# Substitutions in a minibinder against a Bacteroidota cytochrome c domain-containing protein

Target, a cytochrome c domain-containing protein from Bacteroidota: MFFGFNSAPPKVPDARQVKKSADAVRAGTKIYLDKCQICHDAQDIDMRKKSYTQMMPMLASMVDMEKLSKKEIDQVAAYVYSVSKK

Starting minibinder: QLKRFPGGIEGTMEATESEDEIVFEIEAEGLPITAVYDKRKATLTLRAETPNGPVELETPYPLYLSEEARDNPIEGVEFFIDFLIAPFLKKALQ

Computed backbone of the complex, before any changes:
Amino acid sequence: MFFGFNSAPPKVPDARQVKKSADAVRAGTKIYLDKCQICHDAQDIDMRKKSYTQMMPMLASMVDMEKLSKKEIDQVAAYVYSVSKK
Amino acid sequence: QLKRFPGGIEGTMEATESEDEIVFEIEAEGLPITAVYDKRKATLTLRAETPNGPVELETPYPLYLSEEARDNPIEGVEFFIDFLIAPFLKKALQ
Repeated sequence: MFFGFNSAPPKVPDARQVKKSADAVRAGTKIYLDKCQICHDAQDIDMRKKSYTQMMPMLASMVDMEKLSKKEIDQVAAYVYSVSKK
Repeated sequence: QLKRFPGGIEGTMEATESEDEIVFEIEAEGLPITAVYDKRKATLTLRAETPNGPVELETPYPLYLSEEARDNPIEGVEFFIDFLIAPFLKKALQ
């Protein structure tokens, strides 16, 4: 499971763990717009064409770069899940 | 070779994959940028030389979380580079 390869485990939820309530999505949208400058600049990238698991590596990078709290990570993950391809 | 990055940014990109790394040689808005993905550390580093000195961005990018990227790691890393070019240029060209 963890022990075959080499990276620190991500601190982001997997697709099953993601909070899916409308409240979490709304809070996560605000975090994304307020704190995730990289994604503002990359508006031409269509996250709706990627599954949440395809987006997880980027999400892990973003939450690390922005130093988000556990609560904020859960909320922004809810947003990313809500816009990802199902 | 010819590449249009998000934000209307034009340039070029070439990728070379080895056992331990994927290296991207990029030119964006006239600035040469080297991006290196370290497969063992699961980190992505962008670096450029500017008149004001070197500029670097290093970030975790745990590609192994994406089963889809395992079959095409170059595309998996390129996806995130596309996100990073505009903010990196803003930092580098200030």

All structures were computed, and each effect reported here reflects a model's assessment of the predicted interface rather than a measurement.

## The binder loop facing target Pro57 and other sites

The first variant combined Leu57Ile and Pro62Ala. Binder Leu57, on a strand, only grazed target Met65, while Pro62, in a loop, rested against target Pro57 and Ala60. The pair was predicted to diminish binding sharply relative to the starting design, which remained the incumbent. No reliable binding geometry emerged. Alanine lacks the ring with which proline restrains a backbone, so the loop may have loosened, although Leu57Ile could also have contributed.

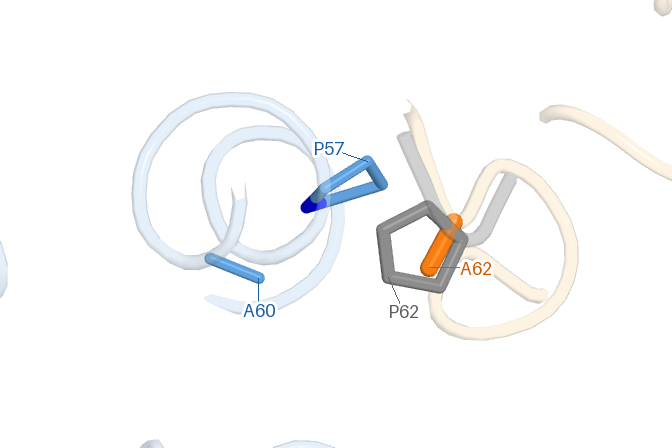
Pro62Ala beside target Pro57 and Ala60, with the old side chain in gray, the new one in orange and target residues in blue. These views use one predicted model apiece and draw its polar contacts as dashes; only those that persist from model to model count as bonds in the text.

Arg40Lys changed a binder loop residue with no persistent target contact, and Phe80Ile changed a helix residue lying against target Met58 and Ser61. Predicted binding was far weaker, and the binder could not be placed with confidence. A smaller, β-branched side chain may cover Met58 less well than a flat ring, but the two substitutions were not separated.

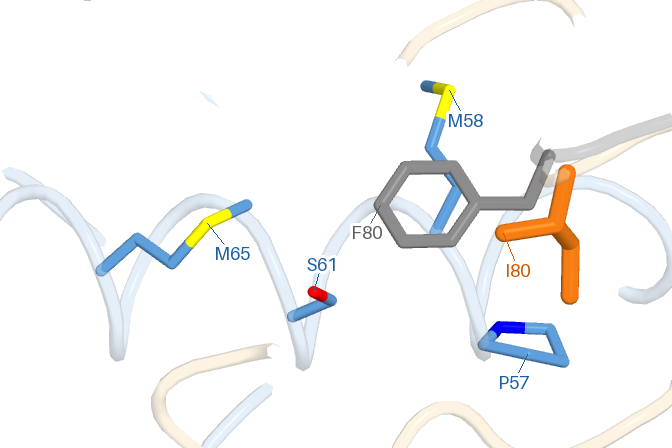
Phe80Ile near target Pro57, Met58, Ser61 and Met65, with the variant overlaid on the incumbent's pose.

Gly7Lys was paired with Pro62Ile. The backbone of binder Gly7 hydrogen-bonded to target Asp44, and Pro62 touched target Pro57 and Ala60. This variant was predicted to bind much worse, and its docking was uncertain. Both substitutions removed residues with unusual backbone preferences, so either loop may have changed shape.

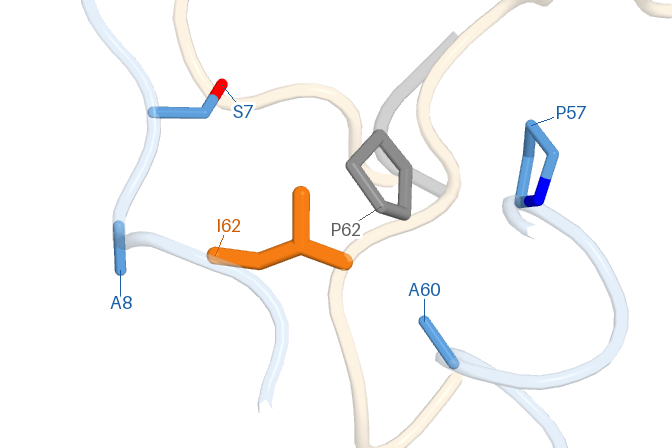
Pro62Ile near target Ser7, Ala8, Pro57 and Ala60, with the variant overlaid on the incumbent's pose.

Pro62Phe, Tyr64Phe and Glu68Asp all fell within one binder loop. Besides the contacts of Pro62, they involved a hydrogen bond from Tyr64 to the backbone of target Ala8, and Glu68, which hydrogen-bonded to target Ser51 and lay along Gln54. Together they were predicted to diminish binding greatly, leaving no dependable complex. Loss of the proline ring, the tyrosine hydroxyl or the glutamate's reach could each have played a part.

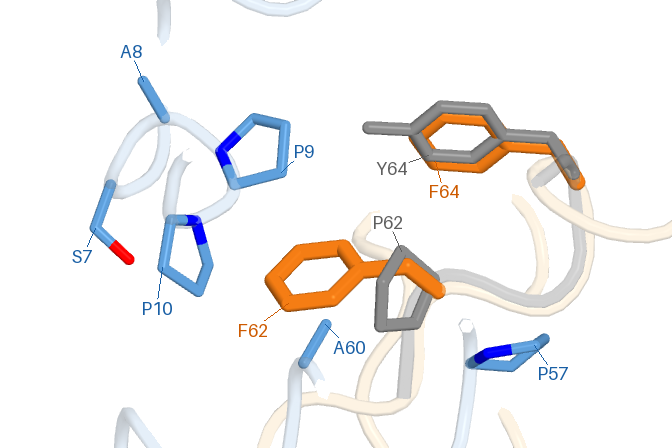
Pro62Phe and Tyr64Phe near target Ala8, Pro9, Pro10, Pro57 and Ala60.

The next variant carried Arg40Asn, Pro62Tyr and Pro87Lys. Binder Arg40 had no lasting contact, Pro62 met target Pro57 and Ala60, and Pro87, in the helix, touched target Ile38. Predicted binding was weaker, and the starting design was retained. Tyr62 reached target Pro9, Pro10, Ala60 and Ser61 and hydrogen-bonded to Asp64, but did not touch Pro57. Lys87 contacted target Ile38 and Cys39, while binder Phe83 lost Cys39 and Glu68 gained a hydrogen bond to target Gln54. The added contacts may not have compensated for the fit and rigidity of the prolines.

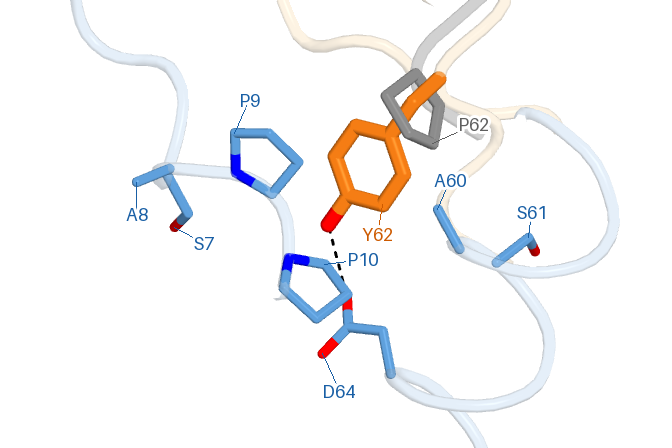
Pro62Tyr among target Pro9, Pro10, Ala60, Ser61 and Asp64.

## The aromatic residues over target Met58

Tyr61Phe and Phe80Ile altered two binder rings that shared target Met58; Tyr61 also touched target Pro57, and Phe80 target Ser61. The variant was predicted to bind worse than the incumbent. Phe61 preserved the tyrosine's contacts, whereas Ile80 kept only Met58. Binder Thr59 shifted its hydrogen bond to the backbone of target Ser61, Leu84 settled against target Met65, and Gly7 lost its bond to target Asp44. Reduced coverage at position 80 was a plausible cause. Because Ile80 allowed a defined complex here, it probably did not by itself explain the larger loss seen with Arg40Lys.

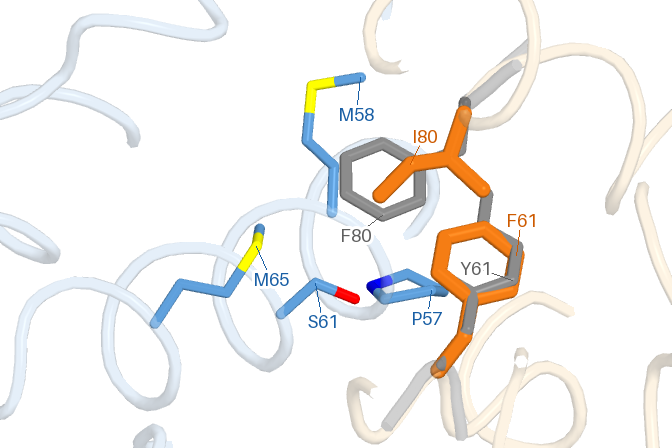
Tyr61Phe and Phe80Ile beside target Pro57, Met58, Ser61 and Met65.

## The rim of the interface

Ala69Tyr and Asn72Ala, in the binder loop, were combined with Ile74Arg in the helix. None of the original residues consistently touched the target. The combination was predicted to boost binding and became the incumbent, with all three substitutions carried forward. Tyr69 lay against target Gln54, while Ala72 and Arg74 made no lasting contact. Binder Ser66 gained a hydrogen bond to the backbone of target Thr53, and Glu68 also bonded to Thr53. The new ring may have helped seat the loop on this polar edge, although its contribution was not isolated.

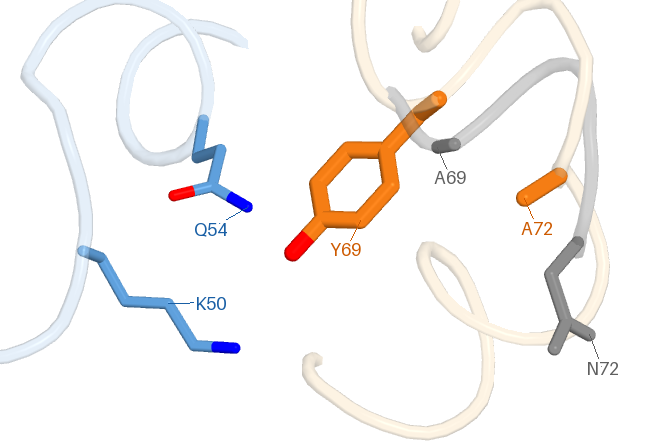
Ala69Tyr and Asn72Ala near target Lys50 and Gln54.

Lys41Arg changed a binder loop residue without a regular target partner, and Leu84Ala shortened a helix residue that only brushed target Ile38 and Met65. Predicted binding was stronger, so this variant became the incumbent and the parent of the variants that followed. Arg41 made no persistent contact, Ala84 still skimmed Ile38, and binder Phe80 no longer touched target Ser61. These contacts did not explain the gain.

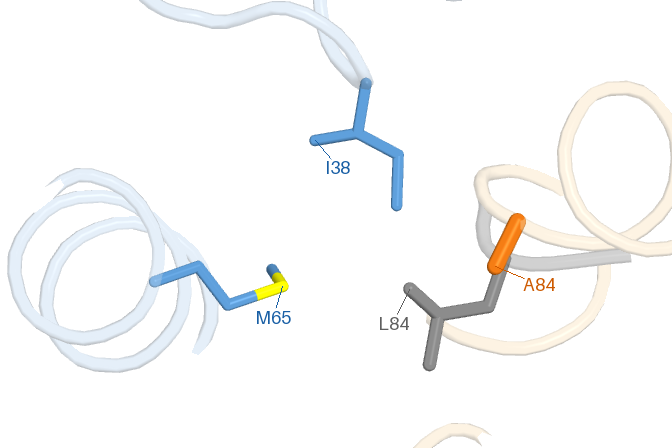
Leu84Ala near target Ile38 and Met65.

## The hydrophobic patch and the adjoining loop

Pro62Ile, Leu65Val and Phe79Tyr were introduced together. In the incumbent, binder Pro62 touched target Pro9, Pro57 and Ala60, Leu65 touched target Met56, and Phe79 sat among target Ile45, Lys50, Met55 and Met58. The variant was predicted to bind far worse, and no trustworthy arrangement was found. Beyond the loss of the proline, valine may have fallen short of Met56, and the added hydroxyl may have suited the largely nonpolar surroundings of position 79 poorly.

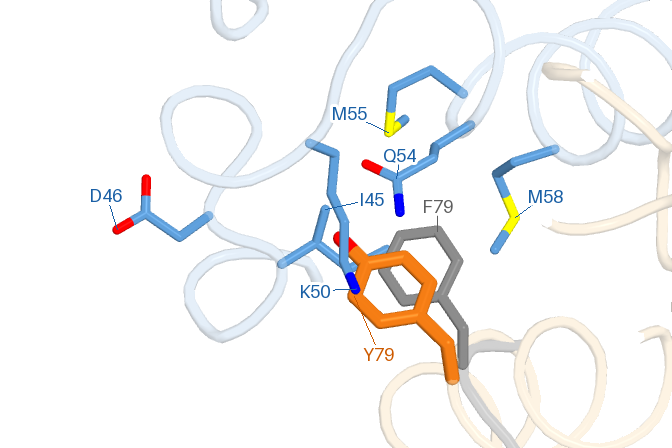
Phe79Tyr near target Ile45, Lys50, Met55 and Met58, with the variant overlaid on the incumbent's pose.

Tyr61Trp enlarged the binder ring on target Pro57 and Met58, while Phe83Leu replaced the ring that spanned target Ile38, Cys39, Ala42, Ile45 and Met58. A large drop in predicted binding followed. The binder was modelled in a different position, with Trp61 against target Tyr32, Leu33, Cys36, Gln37 and Cys39, and Leu83 against target Lys30. The original site may have been too tight for tryptophan or underfilled by leucine.

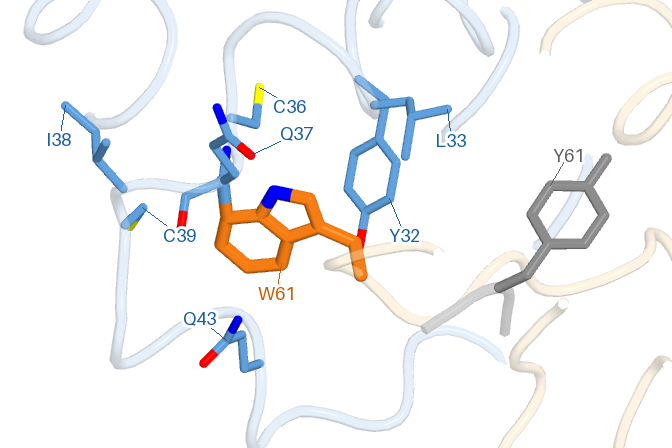
Tyr61Trp near target Tyr32, Leu33, Cys36, Gln37 and Cys39, with the incumbent overlaid on the new pose.

Glu67Tyr was paired with Phe79Ala. Binder Glu67 made only glancing contact with target Thr53, whereas Phe79 engaged target Ile45, Lys50, Met55 and Met58. These substitutions were predicted to diminish binding substantially. The binder again moved: Tyr67 formed a backbone-to-backbone hydrogen bond with target Ser82, and Ala79 had no stable partner. A methyl group could hardly replace the ring, making lost hydrophobic packing the likelier cause.

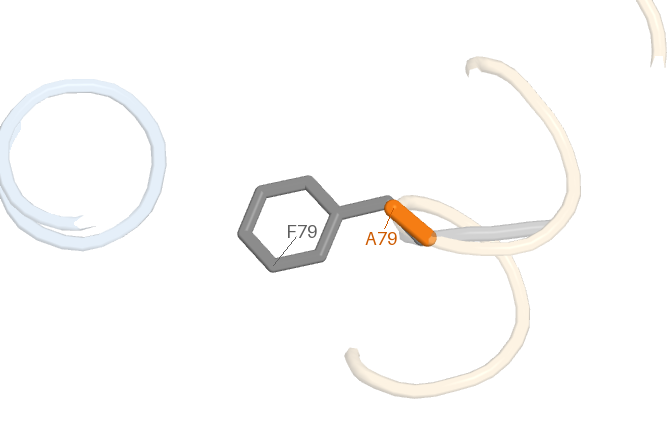
Phe79Ala, with the incumbent overlaid on the new pose and no target residue close enough to be drawn.

Leu63Asn, Leu65Pro and Tyr69Asn changed binder loop residues that touched target Pro57, Met56 and Gln54, respectively. Predicted binding was much weaker, with no well-defined docking. The asparagines offered less nonpolar surface, and the new proline may have distorted the loop.

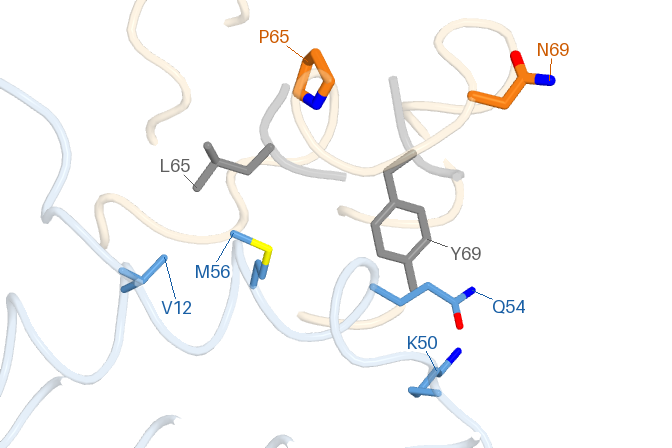
Tyr69Asn and Leu65Pro near target Val12, Lys50, Gln54 and Met56, with the variant overlaid on the incumbent's pose.

Another variant joined Pro6His, Tyr69Leu and Phe83Thr. Binder Pro6, on a strand, no longer had a consistent contact, Tyr69 lay on target Gln54, and Phe83 covered the patch around target Ile38, Ile45 and Met58. The variant was predicted to bind much worse and could not be positioned reliably. Threonine was probably too small and polar for that patch, though the other substitutions may have added to the loss.

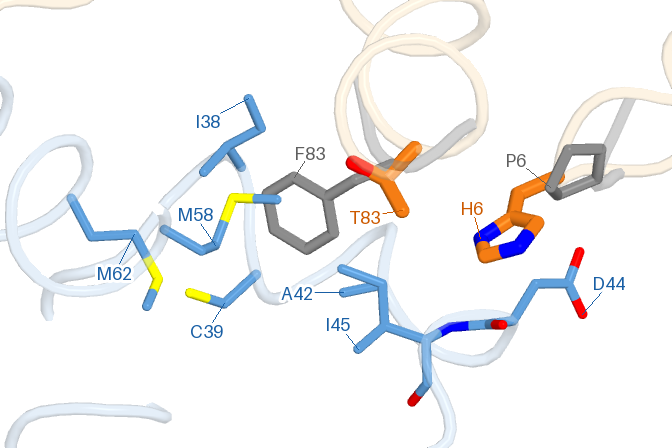
Phe83Thr and Pro6His near target Ile38, Cys39, Ala42, Asp44, Ile45 and Met58, with the variant overlaid on the incumbent's pose.

## The polar edge and the binder helix

Pro62Ser replaced the binder residue against target Pro9, Pro57 and Ala60, and Glu68Asp shortened the one that hydrogen-bonded to target Ser51 and Thr53 and lay along Gln54. Predicted binding was far weaker, and the geometry was left unresolved. Aspartate preserves the charge but may not have reached the same hydroxyl groups. Both variants containing it also lacked Pro62, however, so its own effect remained unknown.

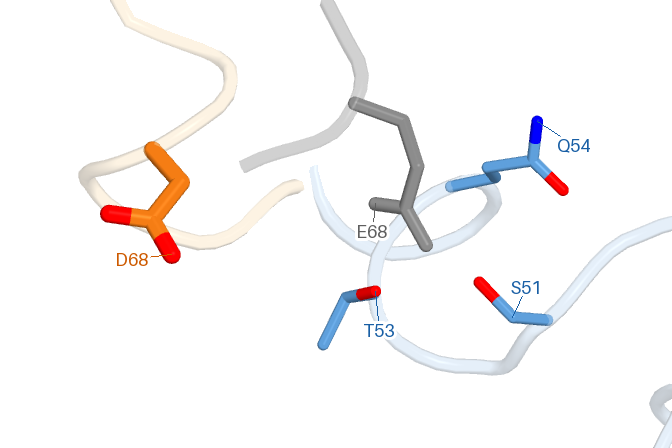
Glu68Asp beside target Ser51, Thr53 and Gln54, with the variant overlaid on the incumbent's pose.

Tyr64Arg changed a binder residue that now only grazed target Pro9, and Phe83Val changed the ring over target Ile38, Cys39, Ala42, Ile45 and Met58. The pair was predicted to diminish binding severely, and no credible complex formed. As with Leu83, the result suggested that a smaller hydrophobic side chain could not cover this broad patch.

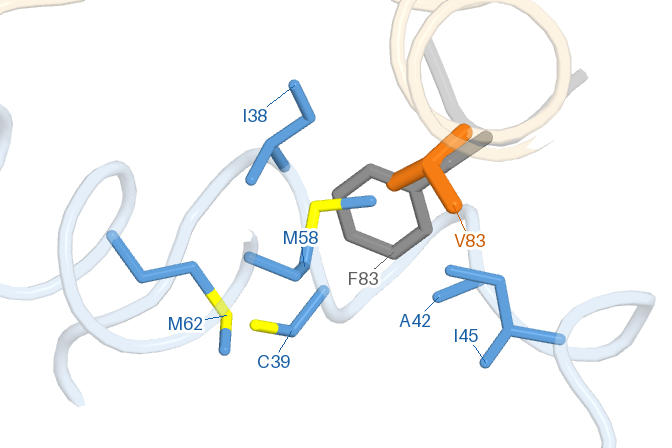
Phe83Val near target Ile38, Cys39, Ala42, Ile45 and Met58, with the variant overlaid on the incumbent's pose.

Leu57Trp, Phe80His and Phe83Tyr came next. Binder Leu57 lightly touched target Met65, Phe80 rested on target Met58, and Phe83 occupied the neighbouring hydrophobic patch. This variant was predicted to bind far worse, with uncertain placement. Both helix positions remained aromatic, so added polarity may have been costly, although the bulk of Trp57 was another possible cause.

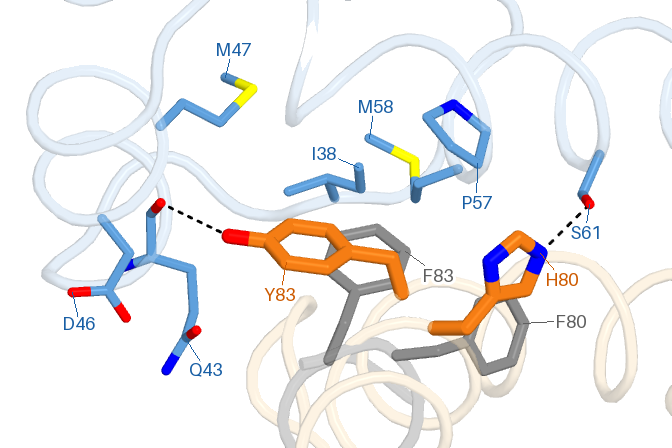
Phe83Tyr and Phe80His near target Ile38, Gln43, Asp46, Met47, Pro57, Met58 and Ser61.

Leu57Asp was combined with Glu68Val. Binder Leu57 had only marginal contact with target Met65, while Glu68 bonded to target Ser51 and Thr53 and touched Gln54. Predicted binding was much weaker, and the model settled on no reliable orientation. Valine cannot make those side-chain hydrogen bonds, and aspartate, a poor strand former, may have disturbed the binder's fold.

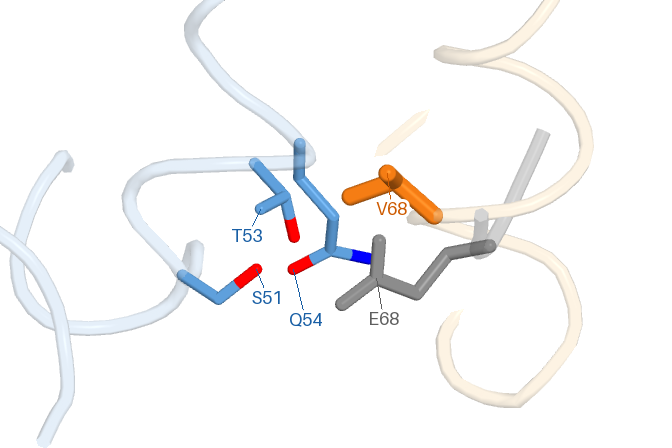
Glu68Val beside target Ser51, Thr53 and Gln54, with the variant overlaid on the incumbent's pose.

## The resulting interface

The best design carried Lys41Arg, Ala69Tyr, Asn72Ala, Ile74Arg and Leu84Ala. It was predicted to bind far better than the starting design, through a confidently modelled interface.

Final minibinder: QLKRFPGGIEGTMEATESEDEIVFEIEAEGLPITAVYDKRRATLTLRAETPNGPVELETPYPLYLSEEYRDAPREGVEFFIDFAIAPFLKKALQ

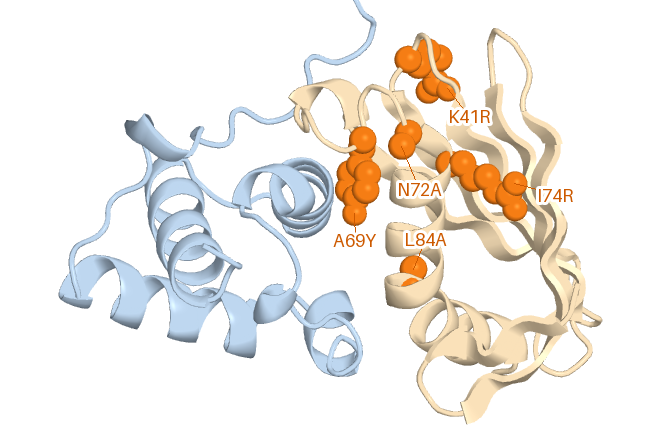
The final complex, with the target in pale blue, the binder in pale orange and side chains that differ from the start as orange spheres.

Because every variant combined substitutions, preferences at individual positions remained inferences. The predictions favored phenylalanine at binder positions 79, 80 and 83, covering target Met58 and the surface formed by Ile38, Cys39, Ala42, Ile45 and Met55. Around target Met56 and Pro57, they favored a loop with Tyr61, a rigid Pro62 and nonpolar leucines at 63 and 65, preceded by hydrogen bonds from Thr59 and the Pro60 backbone to target Ser61. At the polar edge formed by target Ser51, Thr53 and Gln54, they favored the hydrogen bonding of binder Ser66 and Glu68, with a tyrosine ring at 69.

The predictions argued against smaller or more polar replacements for the helix phenylalanines, any of the tested replacements for Pro62, and shortening Glu68 or removing its carboxylate. Binder Leu57 also appeared worth keeping despite its slight contact. Both predicted gains came from positions that had made little or no contact with the target, with the central side chains left intact.